Designing a minibinder for ribonuclease P protein component 4

A protein surface crowded with arginine and lysine poses a double problem. Its charged groups need water or polar partners, while the long carbon stems beneath them, and the prolines and leucines nearby, offer nonpolar surface to cover. The site considered here, on ribonuclease P protein component 4 from Candidatus Hadarchaeia, is such a surface.

Target sequence: MSMTHRKRHRSQLDENRSLALERVIRLFELAEETFGKNPELADRYVRAAWKLKTRYNLRLPRSLRMRFCRKCLSYWRPGVSSRVRVKSGRIIITCLRCGRVKRLPYGTGGGSKLPAEALGKNVNTACDQKLED

Starting 70-residue binder: SEEEEEEIELYEREWAEFLSEAERRILRRAMRRAFRIVRERGLSGKDRSDVLWDAEDAALEIVLERRARQ

The two are predicted to dock like this:
Amino acid sequence: MSMTHRKRHRSQLDENRSLALERVIRLFELAEETFGKNPELADRYVRAAWKLKTRYNLRLPRSLRMRFCRKCLSYWRPGVSSRVRVKSGRIIITCLRCGRVKRLPYGTGGGSKLPAEALGKNVNTACDQKLED
Amino acid sequence: SEEEEEEIELYEREWAEFLSEAERRILRRAMRRAFRIVRERGLSGKDRSDVLWDAEDAALEIVLERRARQ
């Protein structure tokens, strides 16, 4: 009885978590779309995504974890609400809203690639990502 | 604990291109300790997220400290 009930209960929780993650992804898409016109609304989308993440104990992929400040829940747009610098084998991300600093490894110490969000591989937005090298 | 090991593997995969094998072991140990803390204390929501994200951040800082000493 209890093992069958727990098995059914867990399957339903897995479905709910999958739907919640899809909503989180959509909320980050909306935040990116609206940030230029209404950054406060983008921050509200991040806060809604955070509620889903904590409610369902979601694991956000690194690409999404690098799109907002974990401390103040501001949406990060490099060059605007965050600053990204590359220095001495590390990426340094500074939240321009609350001052939090996050440091990430890169370079010859192990890997040779940087997360795409941190580097801003889109040439049209390169000037908004203040990479120091 | 099988689900925990699956999540820990995802953390390692995300960082595999950026970390050496020795550095990945630092991350793996940090995440295993963090998941143990979460499980033993029954943490959920924000508290669970804080423990896991702090552990990832701390592991990456240790890697950077080791690289700086070379």

All structures and binding outcomes here are computer predictions, with nothing measured. Each candidate is compared with the template, the best design so far, and its changes carry forward only if it becomes the new template.

The first candidate combines E17->H, E23->Q and L60->I. In the starting binder, loop residue E17 shares a backbone hydrogen bond with target G111, E23 in helix 2 grazes target G109, and L60 in helix 3 rests on target P105. The combination is predicted to be harmless. H17 has no lasting contact, Q23 still grazes G109, and I60 only brushes target R103 and P105. New packing elsewhere may offset the weakened contacts.

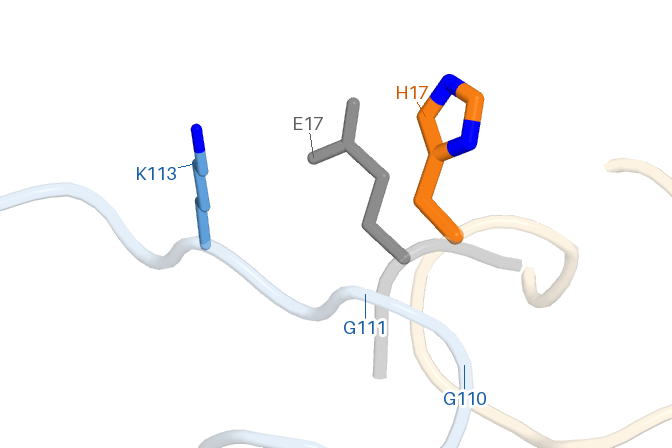
E17->H near target G110, G111 and K113, with the old side chain gray, the new one orange and the target's residues blue. Only one of the repeated predictions is pictured each time, with dashes for its possible hydrogen bonds; only those that persist from model to model count as bonds in the text.

E17->L alone alters the same loop residue, whose backbone bonds to target G111. Predicted binding is about unchanged. L17 merely skims target G107 and T108, suggesting that the bond is dispensable.

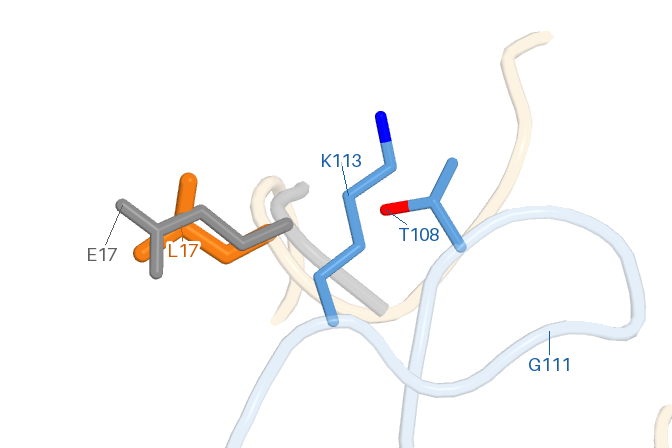
E17->L beside target T108, G111 and K113.

L60->V shortens the side chain lying on target P105. The result is a predicted loss. Valine scarcely reaches target R103 and P105, and binder E14 and W15 each lose a contact with target R62. Isoleucine is tolerated with similarly faint contact, so the disturbance at R62 may matter more.

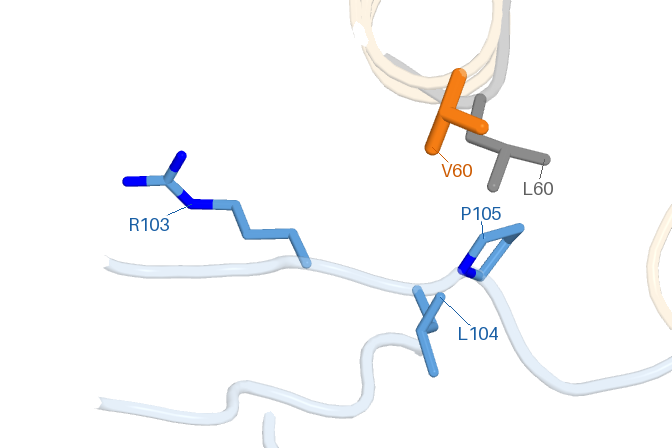
L60->V beside target R103, L104 and P105.

Next come W15->Y, E17->L and R48->W. W15 in helix 1 lies against target R62, L104 and P105, E17 bonds to target G111, and R48 in helix 3 touches target N57. This candidate outperforms the start in silico and becomes the template. Y15 keeps only R62, L17 meets target K113, and W48 covers target N57 and L58. Trading a positive charge for a broad ring plausibly suits this basic surface, although the credit cannot be assigned to one change.

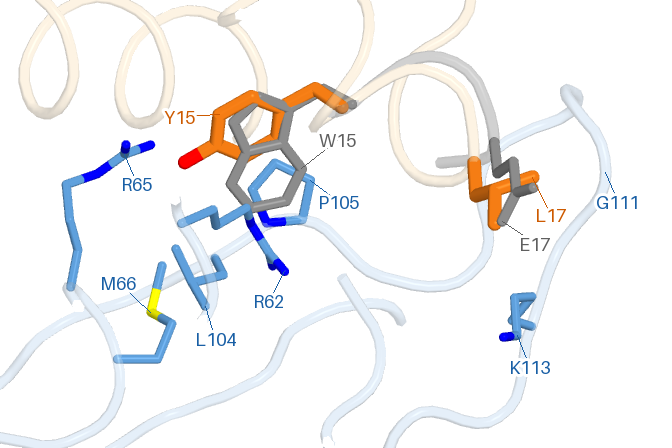
W15->Y and E17->L among target R62, L104, P105, G111 and K113.

F18->Y, K46->S and R67->V are tried together. Binder F18 sits against target R62 and P115, K46 grazes target T54, and R67 touches and hydrogen-bonds to target T108. A large predicted loss follows. The binder cannot be placed reliably, so no contacts are available to explain it.

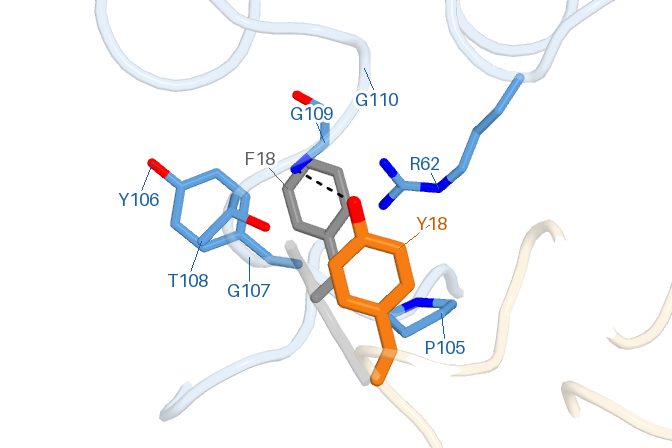
F18->Y near target R62, P105 and Y106.

E23->Q removes a charge from a helix 2 residue that only brushes target T108. It is predicted to be very harmful, leaving the binding geometry uncertain. Weaker attraction to the basic target is conceivable, but the first candidate tolerates the same change, and the contacts do not explain the difference.

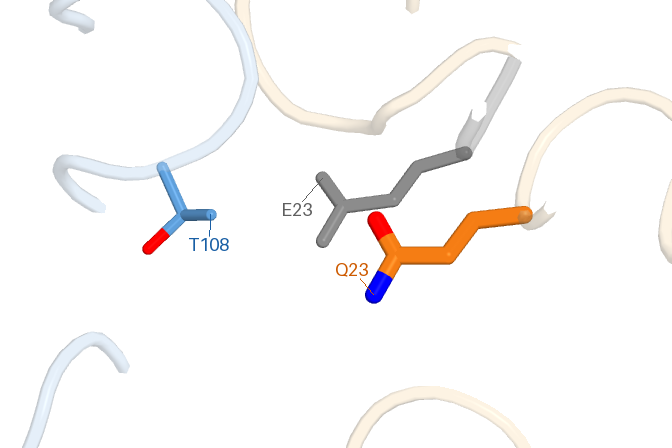
E23->Q beside target T108.

E23->M and E56->G replace that same lightly touching glutamate and another, in helix 3, that forms a salt bridge with target R65. The pair underperforms badly in silico, with no dependable pose. Lost negative charge and a helix loosened by glycine are both possible causes.

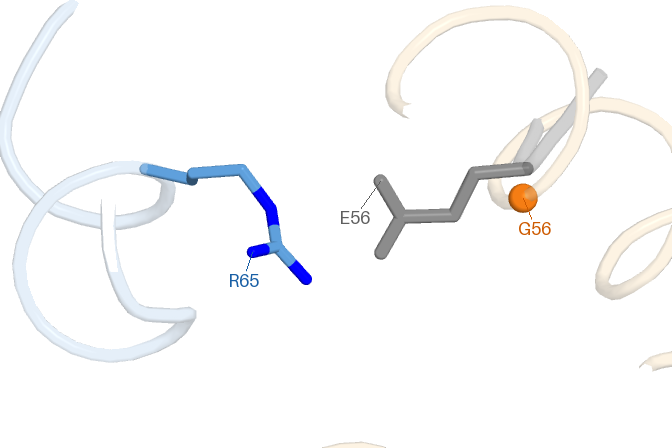
E56->G near target R65, with the variant laid onto the earlier design's pose.

Another candidate pairs E40->R with W48->R. E40 has no regular target partner, whereas W48 covers target N57 and L58. The changes are predicted to be harmful. R40 stays out of contact, while R48 keeps N57, loses L58 and sits near the positive charge of target K53. Repulsion and reduced packing are likely reasons, though both changes make the binder more positive.

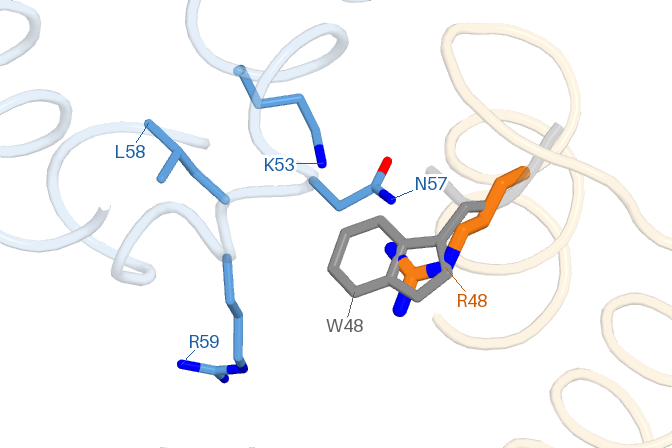
W48->R among target K53, N57, L58 and R59.

G45->Q and V63->F enlarge a loop glycine, whose backbone bonds to target N57, and a helix 3 valine resting on target P105. The predicted loss is large. Q45 keeps the bond, but F63 has no stable contact, and binder W48 leaves target N57 and L58. Added bulk at either position may shift how the binder sits.

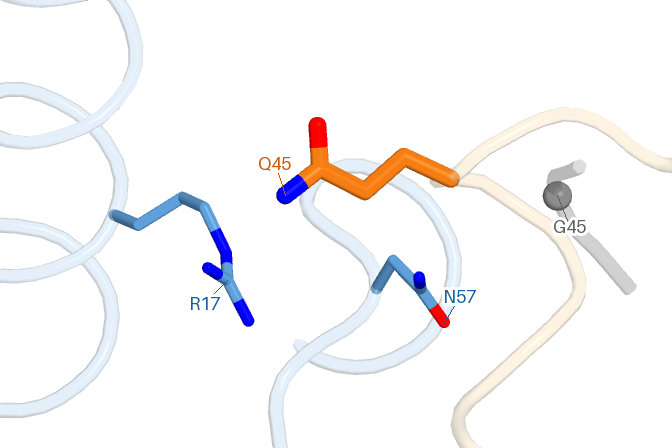
G45->Q with target R17 and N57, the old binder laid onto the new pose.

E14->N alters a helix 1 glutamate that forms salt bridges with target R59 and R65, lies against target P61 and R62, and hydrogen-bonds to the R62 backbone. The candidate falls far below the template in silico. No trustworthy pose emerges, but a shorter, neutral amide probably cannot sustain that network.

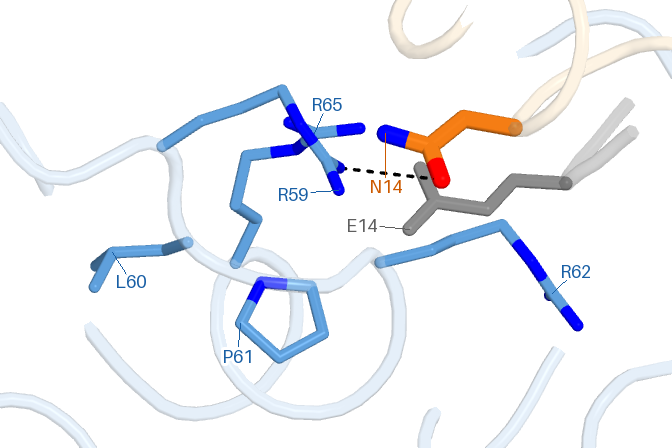
E14->N among target R59, P61, R62 and R65.

W53->G and L60->N both fall in helix 3. W53 spreads across target W50, K53, R65, F68 and R70, and L60 touches target P105. Together they give a predicted gain and a new template. The G53 backbone bonds to R70, and N60 lies against target L104 and P105. Binder Y11 also reaches target R65, and binder R67 bonds to the backbone of target G89, although binder D57 loses its bridge to target K102. Removing the large ring may let the helices settle differently, but neither change is tested alone.

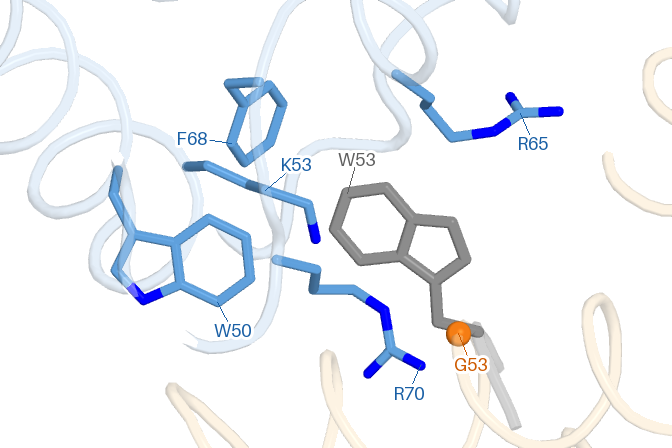
W53->G among target W50, K53, R65, F68 and R70.

E14->M, F18->Y and L64->M follow. E14 bridges target R59 and R65, F18 now touches target R62 and Y106, and L64 nestles among target R90, R103, L104 and P105. The set is predicted to be very harmful, and its placement is unresolved. Losing the glutamate is the leading suspect, given the asparagine result.

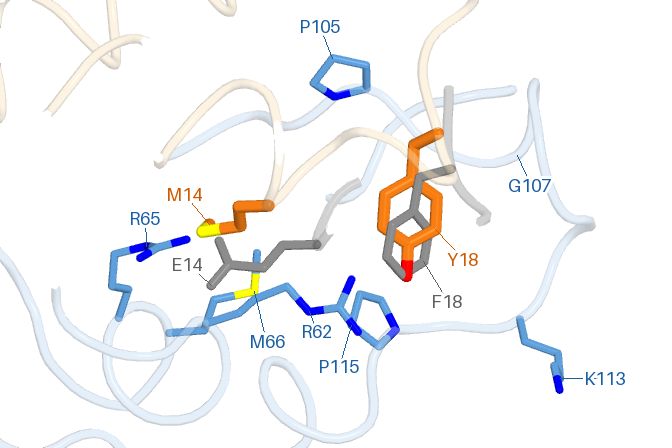
F18->Y and E14->M near target R62, R65, P105 and P115.

F18->Y alone adds a hydroxyl to the ring against target R62 and Y106. It is predicted to be harmless. Y18 keeps both partners and adds target P115, so this change by itself does not account for the preceding loss.

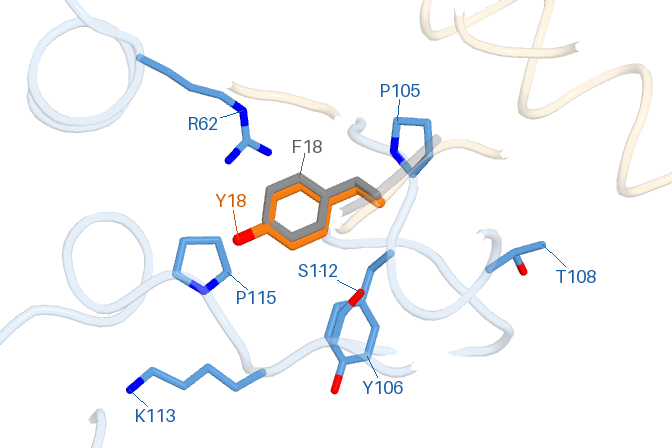
F18->Y beside target R62, Y106 and P115.

Y15->E swaps the ring lying on target R62 for an acid. This brings a large predicted loss, even though E15 forms salt bridges with target R62 and R65. Binder G53 also loses its bond to target R70. The new bridges may not repay the cost of losing aromatic packing and stripping water from a carboxylate next to binder E14.

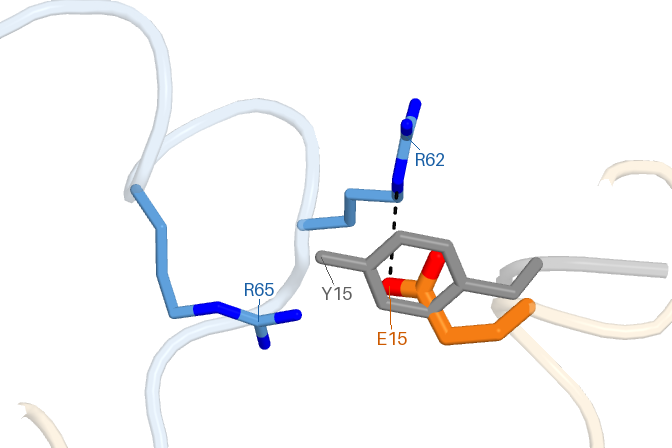
Y15->E with target R62 and R65.

Y15->W, W48->R and G53->D alter residues that respectively touch target R62, cover target N57 and L58, and bond to target R70. The candidate underperforms in silico. W15 adds target L104 and P105, and D53 pairs with target K53, but R48 lacks the L58 contact. Binder Y11 loses target R65, and binder G45 its bond to N57. These losses may outweigh the additions.

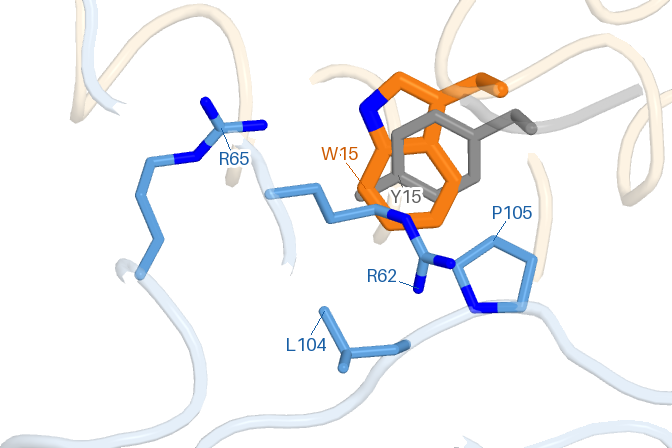
Y15->W among target R62, R65, L104 and P105.

E6->R reverses a charge in helix 1 at a position with no persistent target contact. The prediction hardly moves. R6 also finds no partner, and binder E3 loses a salt bridge with target R10 at little apparent cost.

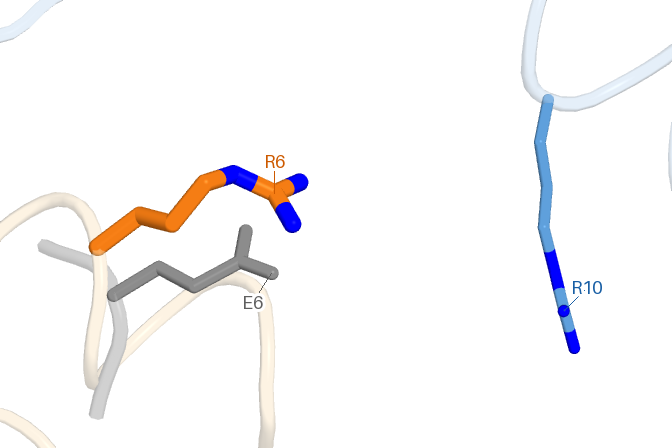
E6->R near target R10.

F35->Y adds a hydroxyl to a helix 2 ring that makes no sustained contact with the target. It is predicted to be helpful and is kept. Y35 just reaches target R59, while binder E7 loses its bridge to that arginine and binder E3 approaches the like charge of target D14. These contacts do not explain the gain.

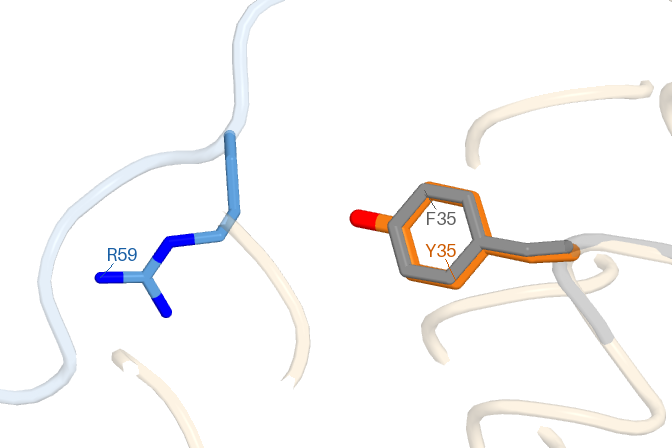
F35->Y beside target R59.

The best design carries W15->Y, E17->L, F35->Y, R48->W, W53->G and L60->N, and far outperforms the start in silico.

Final sequence: SEEEEEEIELYEREYALFLSEAERRILRRAMRRAYRIVRERGLSGKDWSDVLGDAEDAANEIVLERRARQ

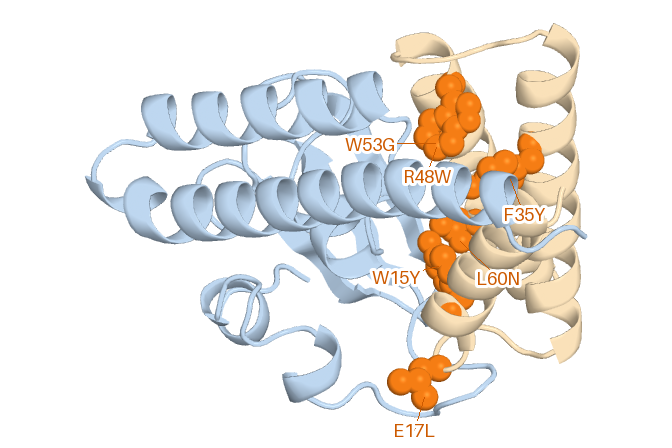
The final complex, with the target pale blue, the binder pale orange and side chains that differ from the start as orange spheres.

The predictions favor a binder that combines well-placed acids with nonpolar packing. Glutamate at binder position 14, between target R59 and R65, has the clearest support, and in the modelled complex binder D50, D54, E56, D57 and E61 pair with target R65, R70, R100 and R103. Aromatic rings suit binder positions 15 and 18, against target R62, and tryptophan appears to suit 48, over target N57 and L58. Binder V63 and L64 cover the patch around target P105. Tyrosine is favored at 35, while G53 and N60 are supported only as a pair.

The predictions argue against removing the charge at binder position 14, putting an acid at 15 or using valine at 60, and, depending on context, against neutralizing E23. Combined changes also cast doubt on arginine at 48, glycine at 56 and extra bulk at 45 or 63. Even on this basic surface, they do not favor every new salt bridge over the packing it replaces.